Designing an antibody Fv against a Streptomyces DUF1918 protein

This site asks a binder to recognize a surface crowded with both charges. Arginines sit beside aspartates and glutamates, with some exposed backbone and little hydrophobic surface, so a side chain that suits one residue can easily repel its neighbor. The target is a DUF1918 domain-containing protein from Streptomyces, and the binder is an antibody Fv. All structures and binding outcomes here are computed predictions, and none comes from an assay.

Target sequence: MTGGGSGRGEESEEEPPEVAIGSAVRDLRDGRVGDVLDVRPGLVRLRPLCGGREWEAAPDEIRPLTPREQLSARLAAANARSRHPRP

Starting Fv: VH: QVQLQQSGPDVVRPGVSVKISCKGSGYTFTDFAMHWVKQSHAKSLEWIGVIDPEDGRTKYNQKFKGKAAITVDKSSSTAYLELARLTSEDSAIYYCASLMFGSETDYWGQGTSVTVSS VL: DIVLTQSPATLSVTPGDSVSLSCRASQTVDYSLHWYQQKSHESPRLLIKYASTRVSGIPSRFSGSGSGTDFTLSINSVETEDFGMYFCQQSYHLPLTFGAGTKLELK

This is the structural model for those sequences.
């Protein structure tokens, strides 16, 4: 028997990385949306889309926004930006 | 308008389990985590845990590990809290809450009373 | 776990009085401290988020202040509809925790 093929593991099953710098996420603790500024083991630093005070979360406390969420959140942030014109 | 509608009250015997439902409407259910909170007569509010409806990930208050199980059914926009091996200490009002105050405000269900009676 | 200690346990007042409710955290929660009102037979209602931001639709007689470990909810000129329980809640660390509450009641 020569057909003991060890399997056609062309692609190992991997989950994509959860977050990347510059991506938008939602904090499951309080519903805040923020941009990822920095990623370190056990710690993600976040900034509100409309500016403001940065905060930190554990990687398991946040979720990347879906494409629909991201479009909606970026639009809402752009509308809020029109309320803060530069002097 | 956001609404969280919970299942009706339960009176149960010690040692059995109960499953409480919380149906969300008026928002995109999978966008916001669902929290569960216990309020006993003599005690303040206690956070039980949270589920992310998008991926089913949960986090629990250590006090409720082994007691509580939180699940969702995305197709019906419904979250569930199951309480196992009930004792009189489990008699309380249980709330679901979508904590959105990082974006706007939060929303709470009307509460579900569980009474454990021998 | 972050413990939130509310004081006093009970405030007995007449309508028109101004009051302050205290919430002290066992460690810093920065400004991630929120205030709820709960009337008899009702769900909690968010009044103030992030220490001082009044939620839309909440009367201006409610205000919040503080950061870190010491927080205050102020009610200027209490109205009869304000009687009930008031809880603070922190979202800085899991598990989320609540204070034991202050009961605001008619004198």
């Amino acid at each position: 028997m020569t057909g003991g093929g060890s399997g056609r593991g062309e692609e190992s099953e991997e989950e994509p990385p959860e977050v990347a710098i510059g991506s938008a996420v939602r904090d499951l603790r309080d519903g805040r949306v923020g941009d990822v500024l920095d990623v370190r083991p056990g710690l993600v630093r976040l900034r509100p889309l409309c500016g403001g005070r940065e905060w930190e979360a554990a990687p398991d406390e946040i979720r990347p926004l879906t494409p629909r969420e991201q479009l909606s959140a970026r639009l809402a942030a752009a509308n809020a930006r029109s309320r803060h014109p530069r002097p | 308008q956001v609404q969280l509608q919970q299942s009706g009250p339960d009176v149960v015997r010690p040692g059995v389990s109960v499953k409480i439902s919380c149906k969300g409407s008026g928002y995109t259910f999978t966008d916001f985590a669902m929290h569960w909170v216990k309020q006993s007569h003599a005690k303040s509010l206690e956070w039980i845990g949270v589920i992310d409806p998008e991926d089913g990930r949960t986090k629990y208050n250590q006090k409720f590990k082994g007691k509580a199980a939180i699940t969702v059914d995305k197709s019906s926009s419904t979250a569930y809290l199951e309480l196992a091996r009930l004792t009189s200490e489990d008699s309380a009002i249980y709330y679901c809450a979508s904590l959105m105050f990082g974006s706007e405000t939060d929303y709470w269900g009307q509460g579900t009373s569980v009474t454990v009676s021998s | 776990d972050i413990v939130l200690t509310q004081s006093p346990a009970t405030l007995s007042v007449t309508p028109g009085d101004s009051v302050s409710l205290s919430c002290r955290a066992s460690q810093t929660v920065d400004y991630s401290l929120h205030w709820y009102q709960q009337k008899s037979h009702e769900s909690p209602r968010l009044l103030i988020k992030y220490a001082s931001t009044r939620v839309s639709g909440i009367p201006s007689r409610f205000s919040g202040s503080g950061s870190g470990t010491d927080f205050t909810l102020s009610i200027n000129s209490v109205e009869t509809e304000d009687f009930g329980m008031y809880f603070c809640q922190q979202s800085y660390h899991l598990p989320l925790t609540f204070g034991a509450g202050t009961k605001l009641e008619l004198k």

H: and L: mark the binder's heavy and light chains, and residues without a prefix belong to the target. Numbering runs sequentially along each chain, without an antibody numbering scheme.

In the starting model, the Fv gathers around the target's Leu28, Arg29 and Asp30 loop. H:His35, H:Phe101 and L:Tyr92 form hydrogen bonds there, while H:Arg57 bonds to the backbone of Asp60 and Ile62. Salt bridges join H:Asp52 to Arg63, H:Lys59 to Asp60, and L:Asp30 to Arg53. Each candidate is built on the best design so far and compared with it.

The first candidate has arginine in place of H:Leu99 and alanine in place of H:Gly102. Against the starting design, it is predicted to bind about the same. Both original CDR-H3 residues only graze the target. The arginine packs on Asp30, but the alanine finds no steady partner and H:Phe101 loses its backbone hydrogen bond to Asp30. Gain and loss may cancel, and neither substitution is kept.

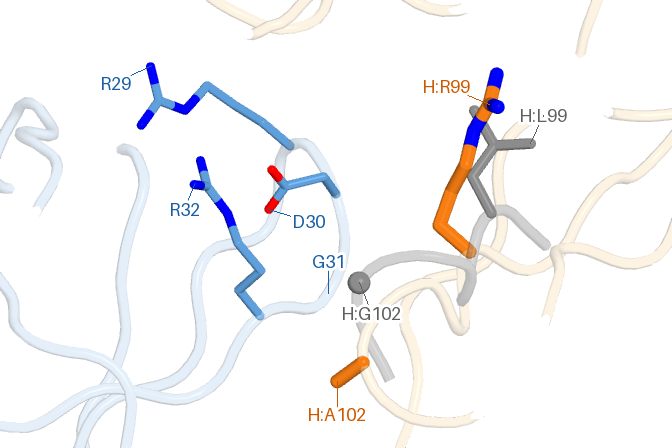
Arginine in place of H:Leu99 and alanine in place of H:Gly102 near Arg29, Asp30, Gly31 and Arg32, with old side chains gray, new ones orange and target residues blue. These views use one predicted model apiece and draw its polar contacts as dashes; some don't hold up in repeat predictions, and the text doesn't count them.

The binder is next changed by tyrosine in place of H:Phe32, in CDR-H1. Predicted binding improves. The phenylalanine only brushes Arg26 and Gly31, whereas the tyrosine packs on Arg26. An aromatic ring with a polar tip plausibly makes a better neighbor for an exposed arginine. This becomes the best design so far.

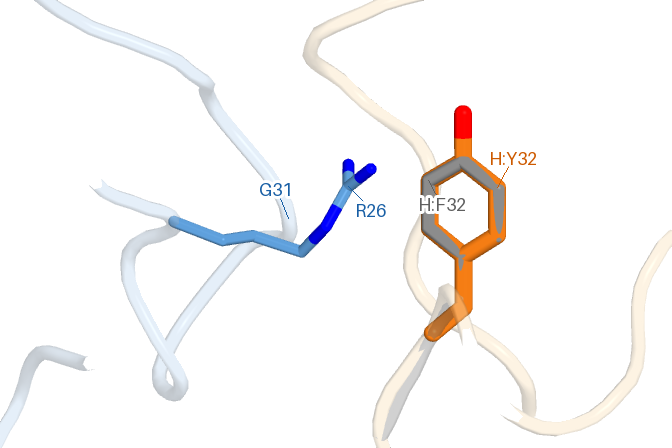
Tyrosine in place of H:Phe32 beside Arg26 and Gly31, with the old binder laid onto the new pose.

Tyrosine in place of L:Leu94, in CDR-L3, is unfavorable for predicted binding. The ring keeps leucine's packing on Arg29 and reaches Glu61, and the heavy chain gains contacts with Asp30 and Gly31. However, H:Arg57 loses its hydrogen bond to the Asp60 backbone. The bulky ring may disturb the fit nearby, so leucine stays.

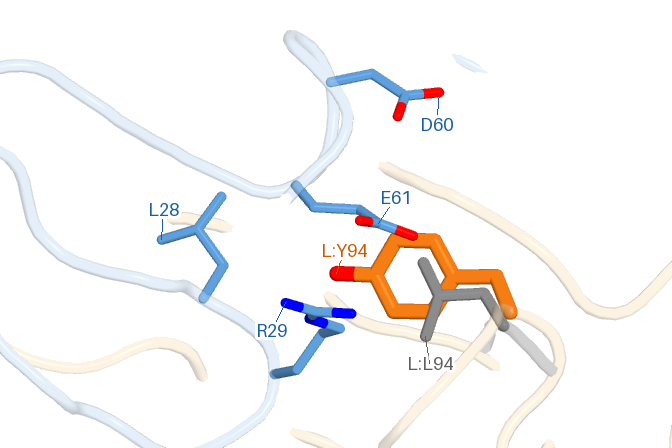
Tyrosine in place of L:Leu94, with Leu28, Arg29, Asp60 and Glu61.

With proline in place of H:Gly56, the variant is predicted to bind more weakly than the best design so far. This CDR-H2 glycine has only slight contact with Ser12, and proline has no steady contact. H:Thr58, H:Lys65 and H:Gly66 also lose interactions with Ser12, Gly9 and Arg8 in the target's N-terminal tail. Proline's restricted backbone may reshape the surface where that tail lies. Glycine stays.

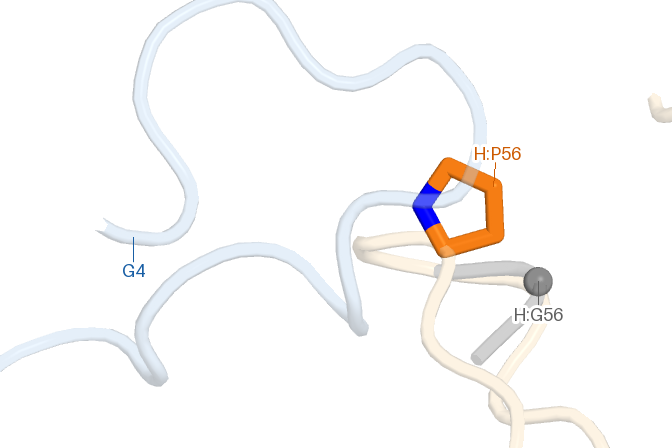
Proline in place of H:Gly56, shown with Gly4 of the target.

Changing CDR-L1 to have glycine in place of L:Asp30 impairs predicted binding. The salt bridge to Arg53 goes with nothing to replace it, and H:Arg57 loses its bond to the Asp60 backbone. The charge pair seems worth having, though added loop flexibility could also matter. Aspartate is retained.

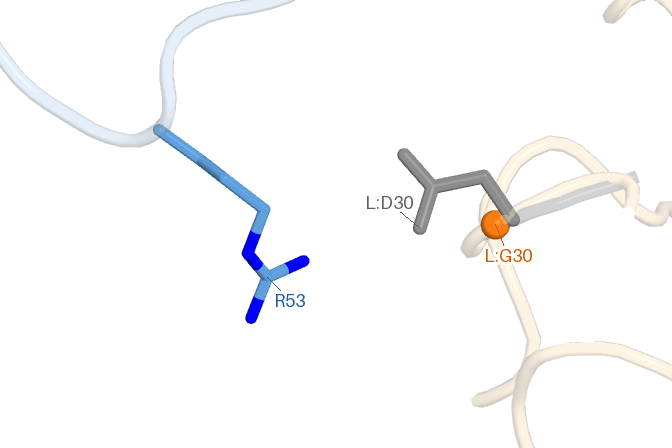
Glycine in place of L:Asp30, near Arg53.

Glutamine in place of L:Asp30 together with glutamate in place of L:Leu94 is strongly unfavorable in the prediction. The variant cannot be placed confidently on the target, so its contacts are unknown. Glutamine removes the charge that pairs with Arg53, while glutamate puts an acid at a packing position close to Glu61. Either could be responsible, and both are dropped.

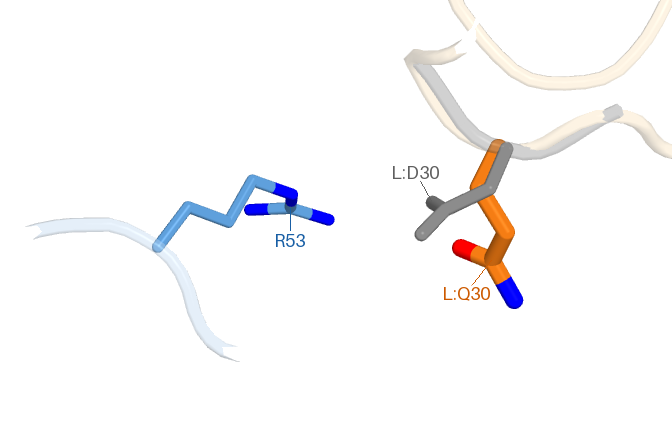
Glutamine in place of L:Asp30 near Arg53, with the variant laid onto the earlier design's pose.

The variant with serine in place of H:Thr58 and serine in place of H:Gly102 is expected to bind much like the best design so far. H:Ser102 hydrogen bonds to the Gly31 backbone and packs on Arg32, where glycine does little. H:Ser58 gives up threonine's bonds to Glu10 and Ser12, and salt bridges to Arg8 and Glu11 disappear too. This looks like a trade between the central loop and the tail, and it is not carried forward.

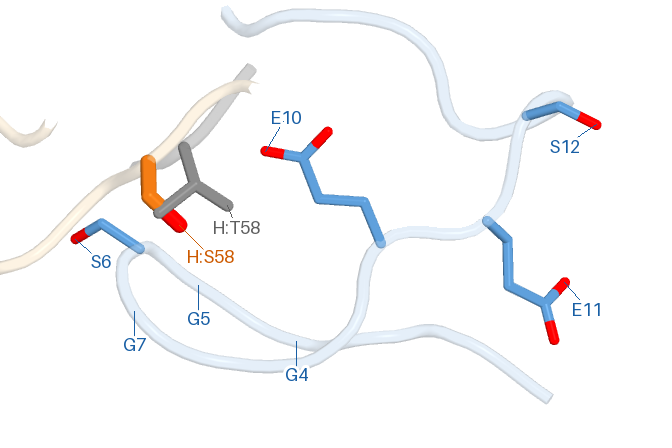
Serine in place of H:Thr58 beside the target's tail, including Glu10, Glu11 and Ser12.

Now the binder takes aspartate in place of H:Gly102 and methionine in place of L:Leu94. What follows is enhanced predicted binding. The aspartate forms a salt bridge with Arg26 and packs on Gly31 and Arg32, all beyond glycine's glancing contact. H:Tyr32 gains a hydrogen bond to Arg26 and packs on Gly31. Methionine rests on Arg29 as leucine did, and some tail contacts are lost. An acid between arginines is an appealing explanation, but the substitutions are not tested separately. Both are kept.

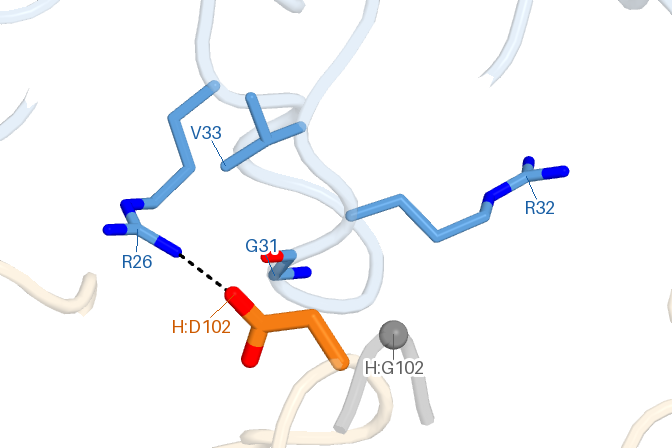
Aspartate in place of H:Gly102 among Arg26, Gly31, Arg32 and Val33.

Tyrosine in place of H:Ala33 plus isoleucine in place of H:Phe101 is highly unfavorable for computed binding, and no reliable pose emerges. Beforehand, the alanine packs on Leu28, and the phenylalanine packs on Asp30 and bonds to its backbone. Tyrosine may be too large for the first spot, or a branched side chain may distort CDR-H3 at the second. Neither is kept.

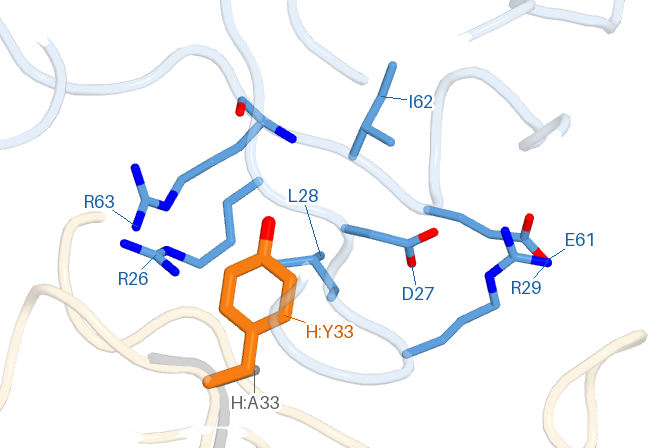
Tyrosine in place of H:Ala33 near Arg26, Leu28 and Arg63, with the variant laid onto the earlier design's pose.

With proline in place of H:Tyr32 and glycine in place of H:Lys59, the variant is predicted to bind far more weakly than the best design so far. Its position on the target is uncertain. The pair removes the ring and hydroxyl that engage Arg26, along with the charge that pairs with Asp60, and may alter both loops' shapes. The loss cannot be divided between them, and both are discarded.

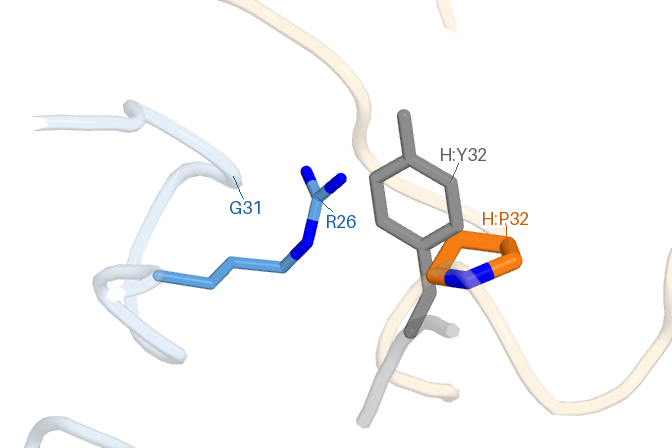
Proline in place of H:Tyr32, with Arg26 and Gly31.

Changing CDR-L3 to have leucine in place of L:Ser91 has no net effect on predicted binding. Serine sits at the fringe of Arg29 and Asp30. Leucine hydrogen bonds to Arg29 through its own backbone, and H:His35 gains a bond to the Arg29 backbone. These additions bring no clear benefit, for reasons the contacts do not show. Serine stays.

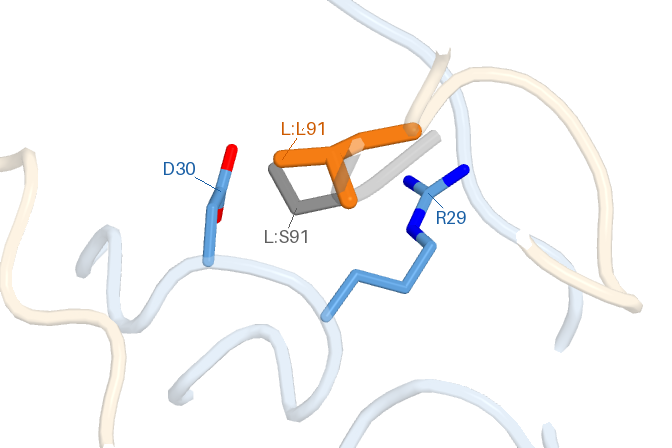
Leucine in place of L:Ser91, near Arg29 and Asp30.

Glutamine in place of H:Arg57, in CDR-H2, is very unfavorable for predicted binding. Arginine hydrogen bonds to the Ile62 backbone, while the shorter, neutral glutamine holds no steady contact. The pose shifts, bringing L:Met94 onto Leu28 but breaking the bond from H:Tyr32 to Arg26. Arginine appears to help seat the whole Fv, and it is retained.

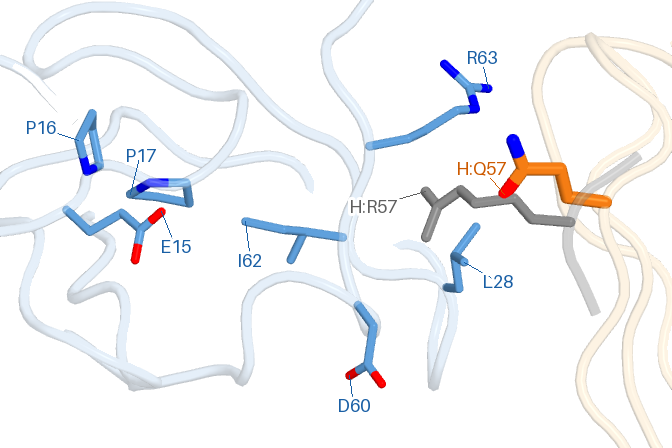
Glutamine in place of H:Arg57, with Pro16, Leu28, Asp60, Ile62 and Arg63 among the residues drawn.

A variant with phenylalanine in place of H:Arg57 and aspartate in place of L:Leu96 is expected to bind far more weakly than the best design so far. No trustworthy pose is found. Phenylalanine cannot donate arginine's hydrogen bond to Ile62. Aspartate might seem a match for Arg29, which the leucine lightly touches, but burying a charge at the base of CDR-L3 could be costly. Either may contribute, and neither is adopted.

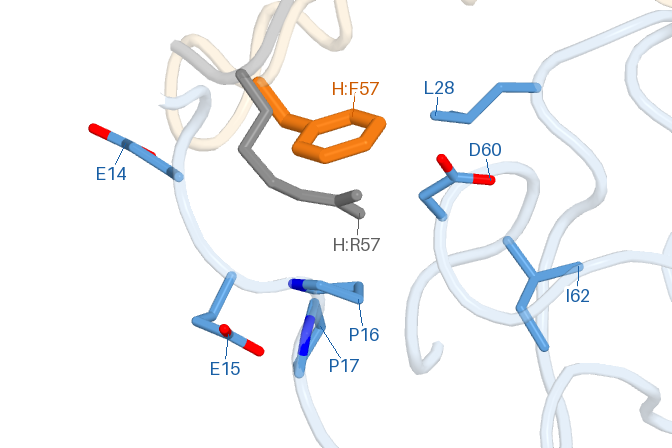
Phenylalanine in place of H:Arg57 near Pro16, Asp60 and Ile62, with the variant laid onto the earlier design's pose.

Giving the binder phenylalanine in place of L:Tyr92 leaves predicted binding about unchanged. Both residues hydrogen bond to Arg29 through their own backbone, so the hydroxyl seems dispensable. With nothing gained, tyrosine stays.

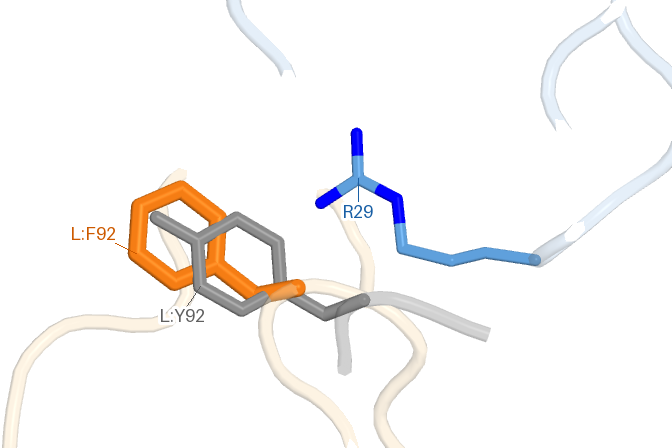
Phenylalanine in place of L:Tyr92, beside Arg29.

Lysine in place of H:Arg57 is unfavorable for predicted binding, though less so than glutamine. It keeps the positive charge but loses the Ile62 hydrogen bond, and only skims Leu28, Asp60 and Ile62. Charge probably supplies part of arginine's value, with its reach and broad, flat guanidinium group supplying the rest. Arginine is kept.

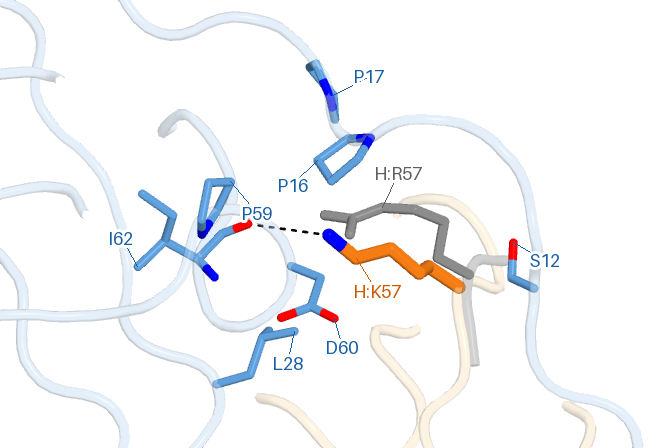
Lysine in place of H:Arg57, near Pro16, Leu28, Asp60 and Ile62.

The variant with aspartate in place of H:Glu54 and isoleucine in place of H:Asp55 is predicted to match the best design so far, roughly. The shorter acid gives up packing on Arg63 and Thr66, and position 55 has no steady contact either way. H:Asp52 trades packing on Leu28 for Arg63, L:Met94 reaches Leu28, and L:Tyr50 loses a hydrogen bond to Arg32. This edge of CDR-H2 seems tolerant, but the pair is not kept.

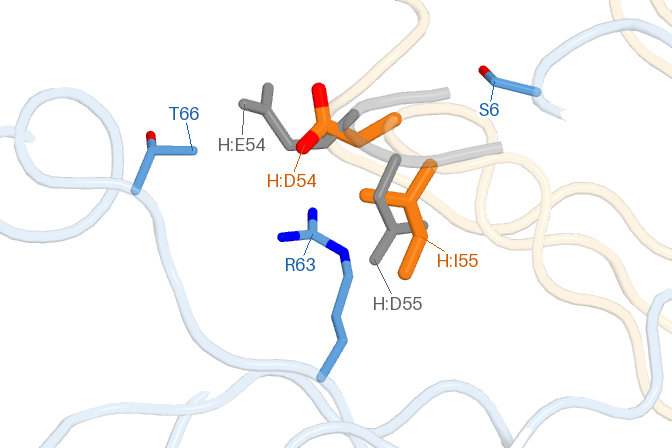
Aspartate in place of H:Glu54 and isoleucine in place of H:Asp55, with Ser6, Arg63 and Thr66.

The binder is then changed by glutamine in place of H:Asp52, with no net effect on computed binding. The salt bridge to Arg63 is lost, but glutamine packs on both Leu28 and Arg63, and L:Met94 gains contact with Leu28. Packing may make up for the missing charge pair. Aspartate remains.

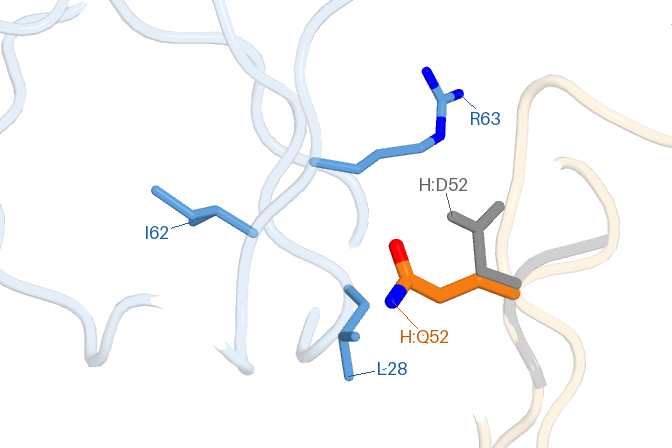
Glutamine in place of H:Asp52, with Leu28, Ile62 and Arg63.

Asparagine in place of H:Asp55 combined with aspartate in place of L:Tyr31 is favorable for predicted binding. The asparagine just grazes Arg63, where aspartate has no steady contact. L:Asp31 only brushes Arg53, on which the tyrosine packed. L:Met94 gains Leu28, while H:Arg57 loses its Ile62 bond, so that bond alone cannot account for arginine's value. The contacts do not explain the improvement. Less crowding of acids in CDR-H2, or longer-range attraction to Arg53, might help. Both substitutions are kept.

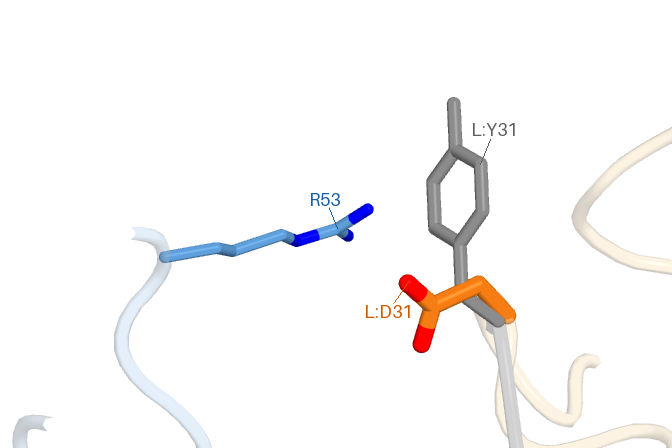
Aspartate in place of L:Tyr31, near Arg53.

That candidate is the best overall. It carries H:Tyr32, H:Asn55, H:Asp102, L:Asp31 and L:Met94, has a confidently modelled interface, and is predicted to bind far better than the starting Fv.

Final Fv: VH: QVQLQQSGPDVVRPGVSVKISCKGSGYTFTDYAMHWVKQSHAKSLEWIGVIDPENGRTKYNQKFKGKAAITVDKSSSTAYLELARLTSEDSAIYYCASLMFDSETDYWGQGTSVTVSS VL: DIVLTQSPATLSVTPGDSVSLSCRASQTVDDSLHWYQQKSHESPRLLIKYASTRVSGIPSRFSGSGSGTDFTLSINSVETEDFGMYFCQQSYHMPLTFGAGTKLELK

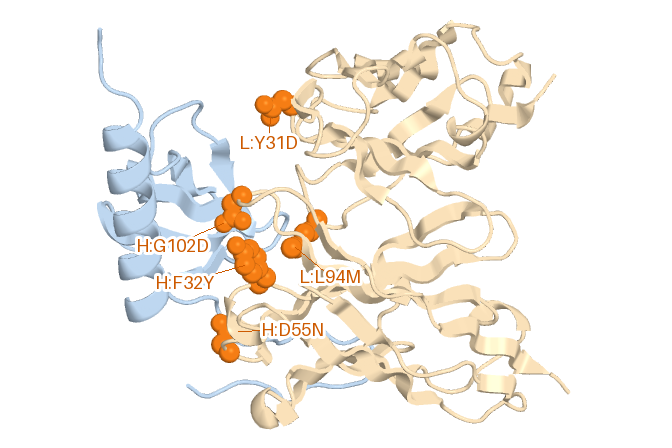
The final complex, with the target pale blue, the binder pale orange and side chains that differ from the start as orange spheres.

The predictions favor a binder that surrounds the target's stretch from Arg26 to Arg32. At Arg26, they favor tyrosine at H:32 for packing and hydrogen bonding, joined by aspartate at H:102, whose benefit is seen only alongside L:Met94. Leu28 and Arg29 are held by small H:Ala33, hydrogen-bonding H:His35, and the nonpolar L:Met94 and L:Leu96. H:Phe101 and L:Tyr50 engage Asp30, and either aromatic tried at L:92 supplies the backbone bond to Arg29.

Around that center, the models prefer arginine at H:57, which ends up against Pro16, glycine at H:56 and aspartate at L:30. The final design also keeps H:Lys59 paired with Asp60 and lays the target's tail along the heavy-chain framework, though tail contacts vary between models. H:52, H:54 and H:55 appear more forgiving.

The predictions argue against replacing H:Arg57, even with lysine, and against proline at H:56, glycine at L:30 or tyrosine at L:94. Bulk at H:33, isoleucine at H:101, proline at H:32, glycine at H:59 and acids at L:94 or L:96 are suspect too, although each appears only in a pair. Extra contacts alone do not ensure better predicted binding, so judge each substitution by what it does to the rest of the interface as well.